How does a small helical protein grip a site where aromatic rings on β-strands sit beside histidines and an acidic side chain? The target, an RmlC-like cupin from the Colletotrichum acutatum species complex, sets an 87-residue minibinder that problem: cover the nonpolar surface without leaving polar groups short of partners.

Target sequence: MPSKPNSQRDSESEVRSWGFPHVFTWTDGPNAHYSPHSHRGLTTHLILRGNLTITYPKDKNPDKVTYGVGDRIDVDAGRVHEVWIGDEGCTYVIGE

Starting binder: DYERELRYALVEFVNASGEERKRLAERILRLAEKMGLLSEVGKILREMKGENPYVEMSDEESLRDIESFSEGEAEIFKQKFGQYVMF

In silico complex, binder last:
């Protein structure tokens, strides 16, 4: 397969430029599911491949929203979220 | 911050071998304990072996399983356990 124009390294550099000191790339397999939970700090997720659907079940009117390649998803500190990874899996850069 | 350390340990674990693999397996279990996730590790390990996931595993048993993973088993464990700590 031909090389991609934007590398994982370039995407990690971009997320660092947003101000996140800890950055790494993660790949979830097809249909992975993250049960409702939260983190102590703000986290960001830049999608490189595939898609995922997220909801915030503790919000007043929780809706499911699907995100794909190029999307940035920030989860505020303490915000409970639930995630479903798409049928092709999902690769994303995490910043925290 | 145990959550961040566990994420890093899982990423490193899949590519590690020998003594590095053993150290990372032990680190993963210590971090899981501090985060209250040891029962989840045990359920995953039982499930991977085709055993009843509700039969408890000792820390020693869990460590031996994790240390001895093939490359394929390490990837499966990372995928399953990563769902508690990555997103």
């Amino acid at each position: 397969m031909p090389s991609k124009p934007n590398s994982q390294r370039d995407s990690e550099s971009e997320v660092r430029s947003w101000g996140f000191p800890h950055v790494f790339t993660w790949t979830d397999g097809p249909n992975a599911h993250y049960s409702p939970h939260s983190h102590r700090g703000l986290t960001t997720h830049l999608i490189l491949r595939g898609n995922l659907t997220i909801t915030y079940p503790k919000d007043k009117n929780p809706d499911k929203v699907t995100y794909g390649v190029g999307d940035r998803i920030d989860v505020d500190a303490g915000r409970v979220h639930e995630v479903w990874i798409g049928d092709e899996g999902c690769t994303y850069v995490i910043g925290e | 911050d145990y959550e961040r350390e566990l994420r890093y340990a899982l990423v490193e674990f899949v590519n590690a071998s020998g003594e590095e693999r053993k150290r990372l397996a032990e680190r993963i279990l210590r971090l899981a304990e501090k985060m209250g996730l040891l029962s989840e590790v045990g359920k995953i390990l039982r499930e991977m072996k085709g055993e009843n996931p509700y039969v408890e595993m000792s820390d020693e048993e869990s460590l031996r399983d994790i240390e001895s993973f093939s490359e394929g088993e390490a990837e499966i464990f990372k995928q399953k356990f990563g769902q508690y700590v990555m997103f």

Every structure and outcome here reflects a computed view of the interface, and none is a laboratory measurement. Each step edits the reference, meaning the best design so far, which at first is the starting binder.

## Step 1: Lys78 and Gly82

Consider Lys78 to Glu with Gly82 to Leu, in the binder's fifth helix. Does the pair raise, lower or preserve predicted binding?

It lowers it, so the reference stays. Lys78 originally rests against target Trp26, while Gly82 grazes target Trp26 and Tyr34. The variant cannot be placed reliably on the target. Leucine may crowd those rings, or glutamate may suit tryptophan less well than lysine does.

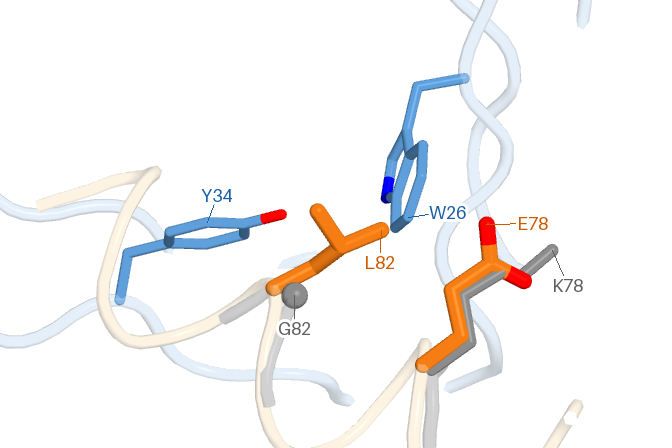
Lys78 to Glu and Gly82 to Leu, overlaid on the earlier pose near target Trp26 and Tyr34, with old side chains gray, new ones orange and target residues blue. Dashes in these pictures mark polar contacts in a single prediction; only those that persist from model to model count as bonds in the text.

## Step 2: Arg7 and Phe87

Is Arg7 to Lys with Phe87 to Ser an upgrade over the reference?

No, it is a predicted downgrade. Binder Arg7 touches target Phe24, hydrogen-bonds to His39 and forms a salt bridge with Glu96. The binder's terminal Phe87 fills a pocket lined by target Tyr34, His45, Leu52, Ile54, His81, Val83 and Tyr92. No dependable pose emerges after the edits. Serine would leave that pocket largely empty, though either edit could contribute.

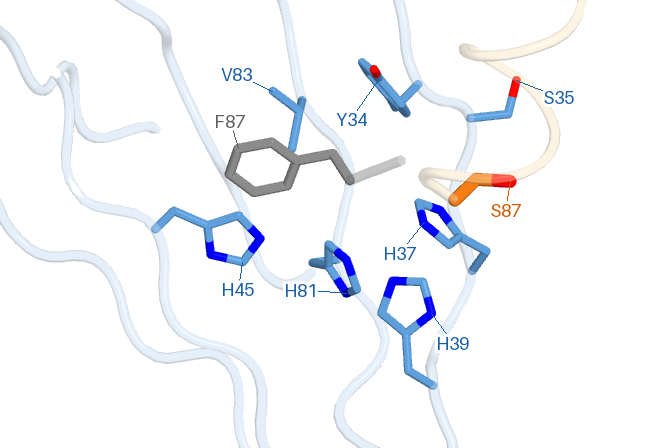
Phe87 to Ser, overlaid on the earlier pose among target Tyr34, His45, His81 and Val83.

## Step 3: Arg4 and Arg27

Is binding preserved with Arg4 to Lys and Arg27 to Glu?

It is predicted to improve, and both edits enter the reference. Binder Lys4 still touches target Glu96 but loses arginine's contact and hydrogen bond with target His22. Binder Arg7 also drops its hydrogen bond to target His39. Position 27, in helix 2, has no stable target contact before or after, so the contacts do not explain the gain.

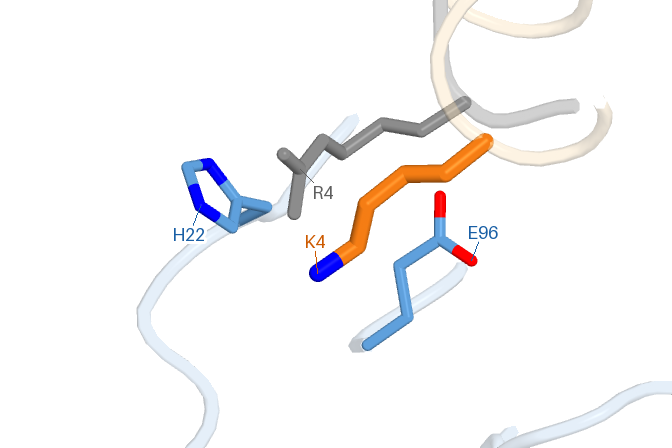
Arg4 to Lys beside target His22 and Glu96.

## Step 4: Arg7 and Phe87 again

What does Arg7 to Lys with Phe87 to Arg do to binding?

It lowers predicted binding sharply, leaving the pose uncertain. Binder Phe87 holds its ring in the pocket while its backbone hydrogen-bonds to target His37, His39 and His81. Burying a charge there is probably costly. Lysine may also replace binder Arg7 poorly at target Glu96, and the two effects cannot be separated.

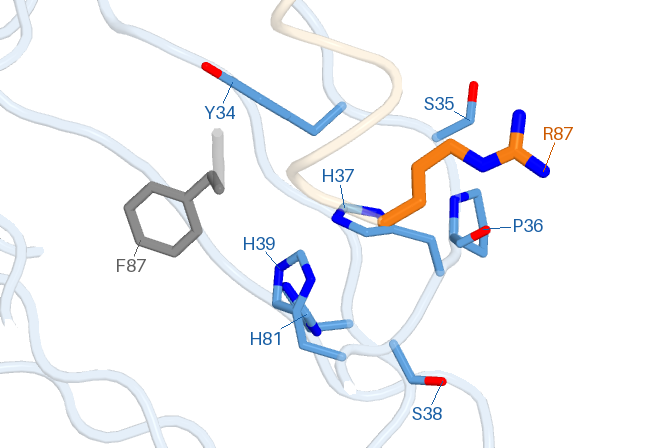
Phe87 to Arg, overlaid on the earlier pose near target Tyr34, His37, His39 and His81.

## Step 5: Gln79

Is Gln79 to Asn an upgrade?

Yes, the prediction improves, and Asn79 is carried forward. The edit keeps the amide and removes one methylene, and both versions only brush target Thr27 and Gly29. Elsewhere, binder Leu10 gains contact with target Trp26. The shorter side chain may let the binder settle differently around that ring.

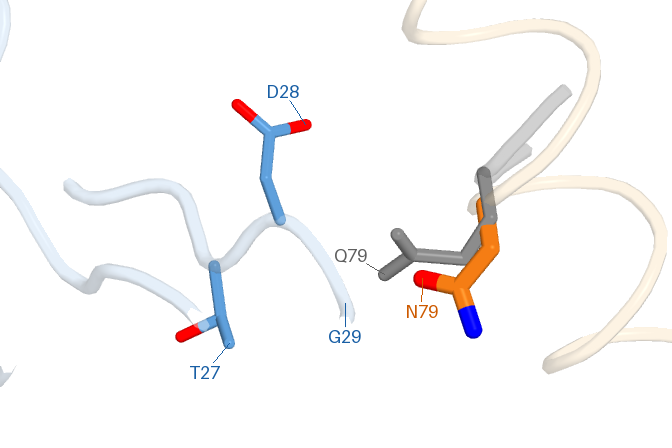
Gln79 to Asn near target Thr27, Asp28 and Gly29.

## Step 6: Arg7 and Met86

Is binding preserved with Arg7 to Gln and Met86 to Arg?

No, it is predicted to fall steeply, and the binder has no convincing placement. In the reference, Met86 lies against target Trp26, Tyr34 and Ile94, a largely nonpolar patch that probably disfavors a charge. Neutral glutamine also cannot reproduce Arg7's salt bridge to target Glu96.

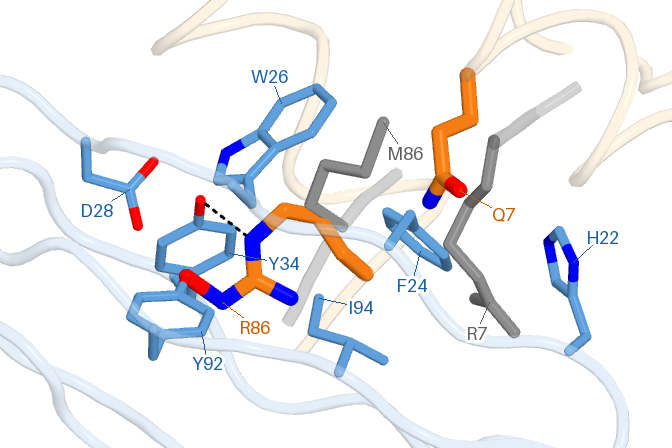
Met86 to Arg and Arg7 to Gln, with target Phe24, Trp26, Tyr34 and Ile94.

## Step 7: Lys78 and Asn79

Consider Lys78 to Phe with Asn79 to Lys. Does binding rise, fall or hold?

It falls in the prediction. Binder Phe78 still meets target Trp26, but its ring cannot supply lysine's hydrogen bond to the target's Thr27 backbone. Binder Lys79 skims Trp26 instead of Thr27 and Gly29, and binder Leu10 loses its Trp26 contact. These losses may outweigh anything an extra ring offers.

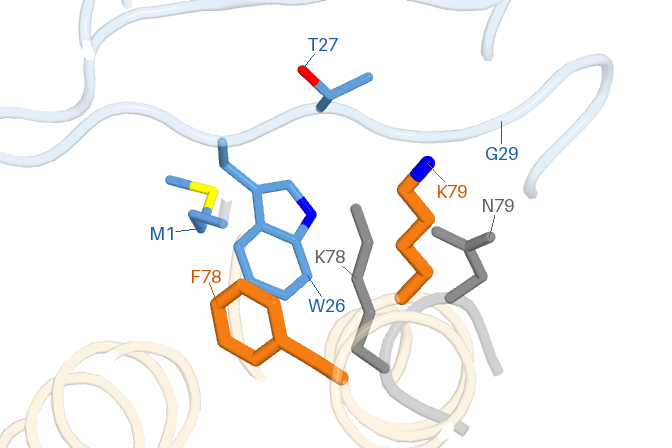
Lys78 to Phe and Asn79 to Lys near target Trp26, Thr27 and Gly29.

## Step 8: Met86

Does Met86 to Ser improve on the reference?

No, it is a large predicted downgrade, without a reliable pose. Serine is probably too short and polar to cover target Trp26, Tyr34 and Ile94 as methionine does. This lone edit shows that binder position 86 matters to the prediction in its own right, which step 6 could not establish.

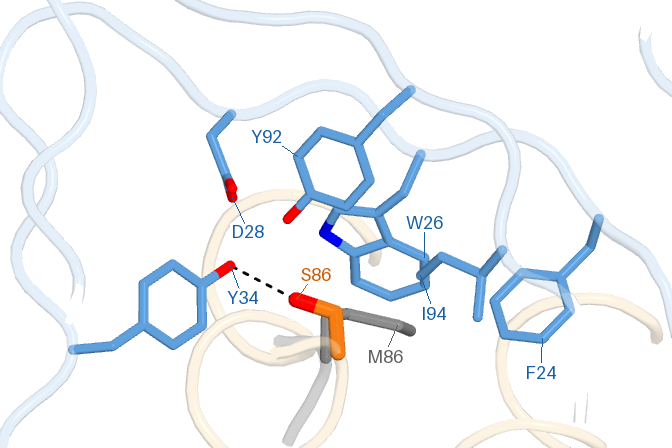
Met86 to Ser with target Phe24, Trp26, Tyr34 and Ile94.

## Step 9: Arg7

Is binding preserved with Arg7 to Leu?

No, computed binding is greatly reduced and the placement becomes doubtful. Leucine might still touch target Phe24, but it cannot make arginine's hydrogen bond to target His39 or salt bridge with Glu96. Nonpolar bulk alone appears insufficient here.

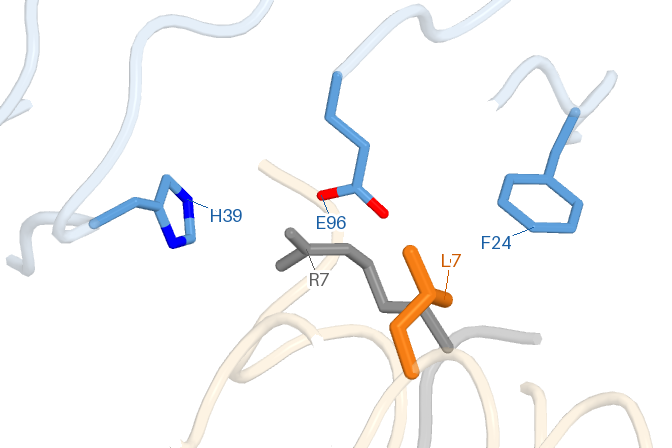
Arg7 to Leu beside target Phe24, His39 and Glu96.

## Step 10: Val11 and Val14

Take Val11 to Ile with Val14 to His, both in helix 1. Which way does binding move?

Far down, by prediction. Binder Ile11 keeps valine's contacts with target Phe24 and Trp26, whereas His14 gives up Val14's contact with Trp26. Binder Lys78 also loses its hydrogen bond to target Thr27. The larger, more polar histidine is a plausible cause, but isoleucine's added bulk cannot be excluded.

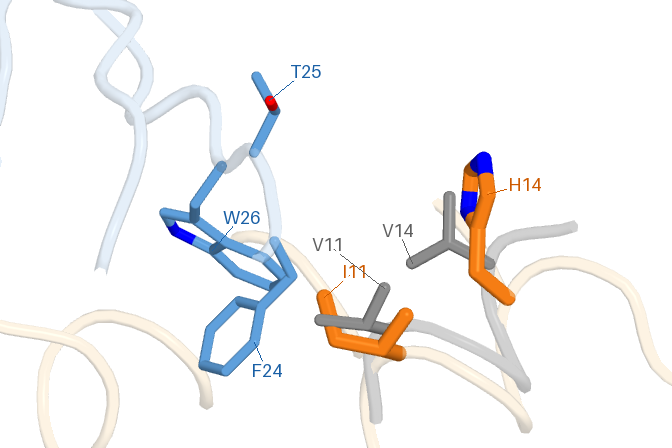
Val11 to Ile and Val14 to His along target Phe24, Thr25 and Trp26.

## Step 11: Glu3

Is Glu3 to Ser an upgrade?

No, predicted binding is much weaker, with no trustworthy arrangement of the complex. Binder Glu3 leans on target His39 and hydrogen-bonds to it. Serine can form hydrogen bonds too, but it lacks the charge and probably the reach to take over.

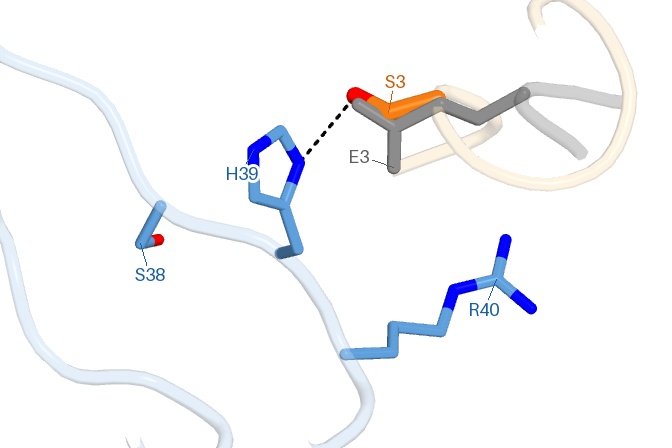
Glu3 to Ser near target Ser38, His39 and Arg40.

## Step 12: Lys4 and Asp59

Is binding preserved with Lys4 to Arg and Asp59 to Tyr?

It is preserved and greatly improved in the prediction, making this the new reference. Restored Arg4 touches target His22 and forms a salt bridge with Glu96, which Lys4 merely contacts. Position 59, in helix 4, has no lasting target contact either way. Meanwhile, binder Asp1 comes near the like-charged Glu96, and binder Val11 and Met86 lose target Phe24 and Tyr34, respectively.

The salt bridge may help, but step 3 improves while removing this same arginine, so neither edit can claim the gain alone.

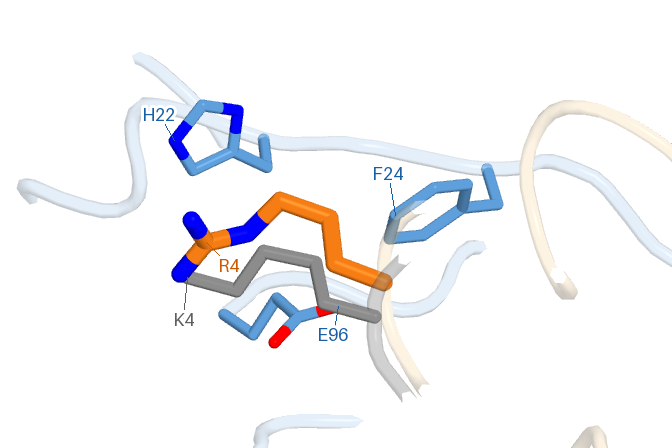
Lys4 to Arg with target His22, Phe24 and Glu96.

## Step 13: Asn79

Consider Asn79 to His. Does it raise, lower or preserve binding?

It lowers predicted binding severely, and no clear pose remains. Binder Asn79 has only glancing contact with target Thr27 and Gly29, yet it outperforms both glutamine and histidine, and the variant carrying lysine also does worse. Limited room for a larger side chain would fit all of these results.

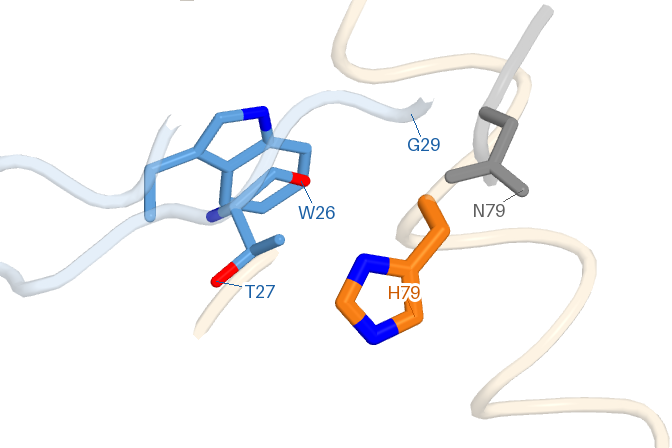
Asn79 to His near target Trp26, Thr27 and Gly29.

## Step 14: Lys22

Is Lys22 to Ala an upgrade?

No, it is a sideways move in predicted binding, and the reference keeps Lys22. Neither side chain at this position in the binder's second helix engages the target consistently, which probably explains the tolerance.

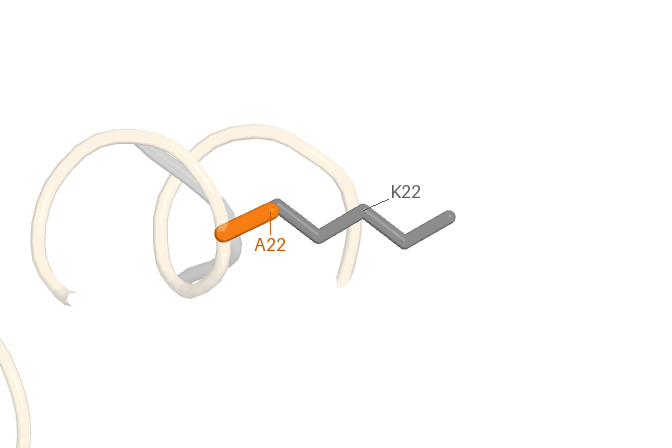
Binder Lys22 to Ala, with no target residue near enough to draw.

## Step 15: Ser58 and Phe81

Is binding preserved with Ser58 to Asp and Phe81 to Leu?

No, it is expected to be far weaker, and the pose is unresolved. Neither the binder's loop residue Ser58 nor its helix 5 residue Phe81 regularly touches the target, so contacts offer no explanation. One possibility is a disturbance of the binder's own fold.

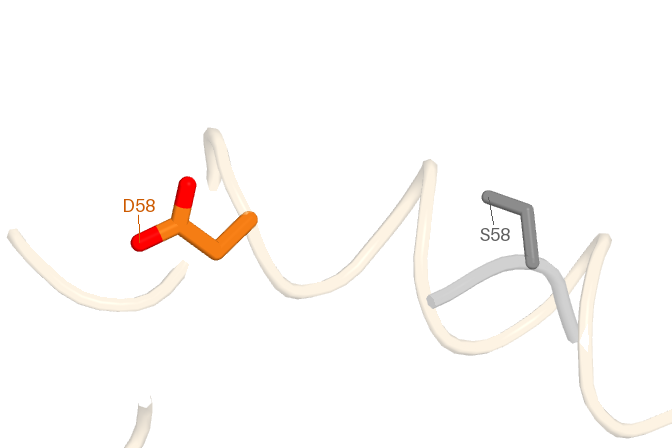
Ser58 to Asp, overlaid on the earlier pose, with no target residue near enough to draw.

## Step 16: Tyr8 and Leu10

How does binding respond to Tyr8 to Leu with Leu10 to Ile?

Predicted binding drops a long way. Binder Leu8 loses tyrosine's hydrogen bond to target His22 and its contact with Phe24, while binder Ile10 stays against target Trp26. Binder Arg4 also loses its salt bridge. Binder Val11 and Met86 regain the contacts lost in step 12, and Asp1 no longer sits close to target Glu96, but this does not compensate. Losing tyrosine seems the likelier cause, though it is not tested alone.

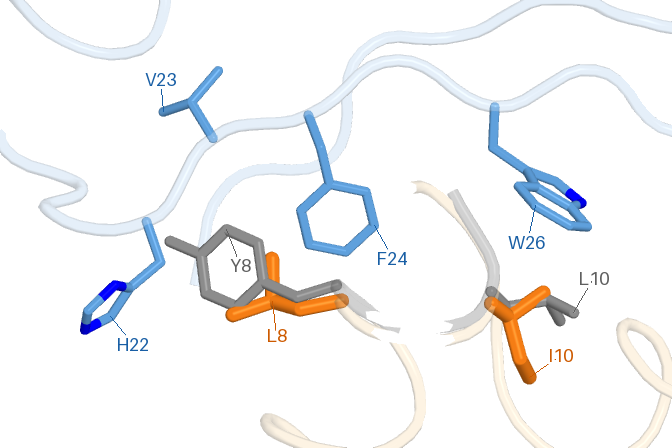
Tyr8 to Leu and Leu10 to Ile beside target His22, Phe24 and Trp26.

## Step 17: Lys22 and Gly72

Is Lys22 to Ala with Gly72 to Lys an upgrade?

No, it is a computed downgrade. Neither binder position holds a target contact before or after, although binder Gln83 loses its packing against target His33. Since Ala22 alone changes little, suspicion falls on Lys72, perhaps through a shift in helix 5.

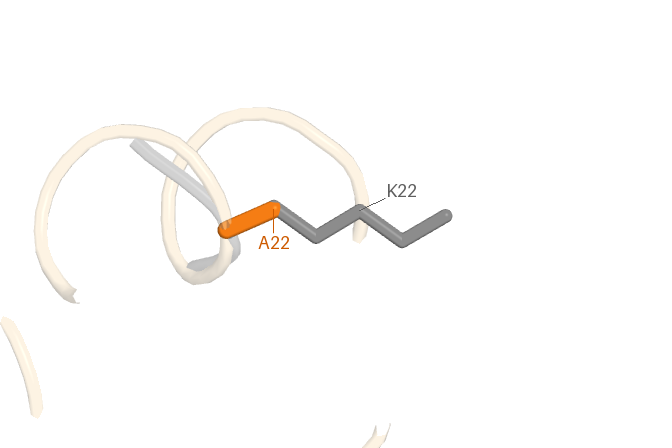
Binder Lys22 to Ala, with no target residue within drawing range.

## What does this target want from a binder?

The best design overall comes from step 12: DYERELRYALVEFVNASGEERKRLAEEILRLAEKMGLLSEVGKILREMKGENPYVEMSYEESLRDIESFSEGEAEIFKNKFGQYVMF

It differs from the start by Arg27 to Glu, Asp59 to Tyr and Gln79 to Asn, with Arg4 restored. Its predicted binding is far better than the start's, and its interface is modelled with confidence. Only Asn79 has a benefit shown in isolation.

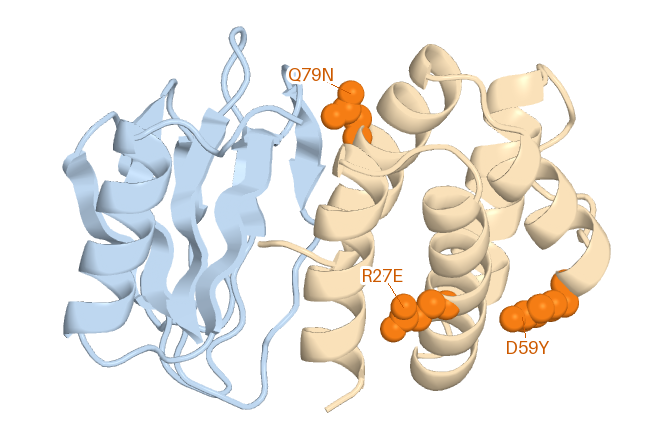
The final complex, with the target pale blue, the binder pale orange and side chains that differ from the start as orange spheres.

The predictions favor nonpolar cover for the target's aromatic strands. Binder Phe87 puts a ring in the pocket around target Tyr34 and Tyr92 while its backbone bonds to nearby histidines. Binder Met86 supplies a long nonpolar chain against target Trp26 and Ile94. Binder Leu10, Val11, Val14 and Lys78 also gather around Trp26, with the lysine bonding to the target's Thr27 backbone.

They also favor polar side chains with reach on the binder's first helix: Glu3 for target His39, Tyr8 for target His22, and Arg7 for target Glu96. Binder Arg4 pairs with Glu96 too, though its advantage over lysine is unsettled. At binder position 79, a compact amide does best among those tried.

The predictions argue against shortening Glu3 or Met86 to serine, making position 7 nonpolar, or enlarging position 79. Paired edits suggest further caution about putting polar or charged residues at 87, and about replacing Tyr8, Val14, Lys78 or Gly82. Even binder positions without target contacts can move predicted binding, so they cannot be assumed free to change.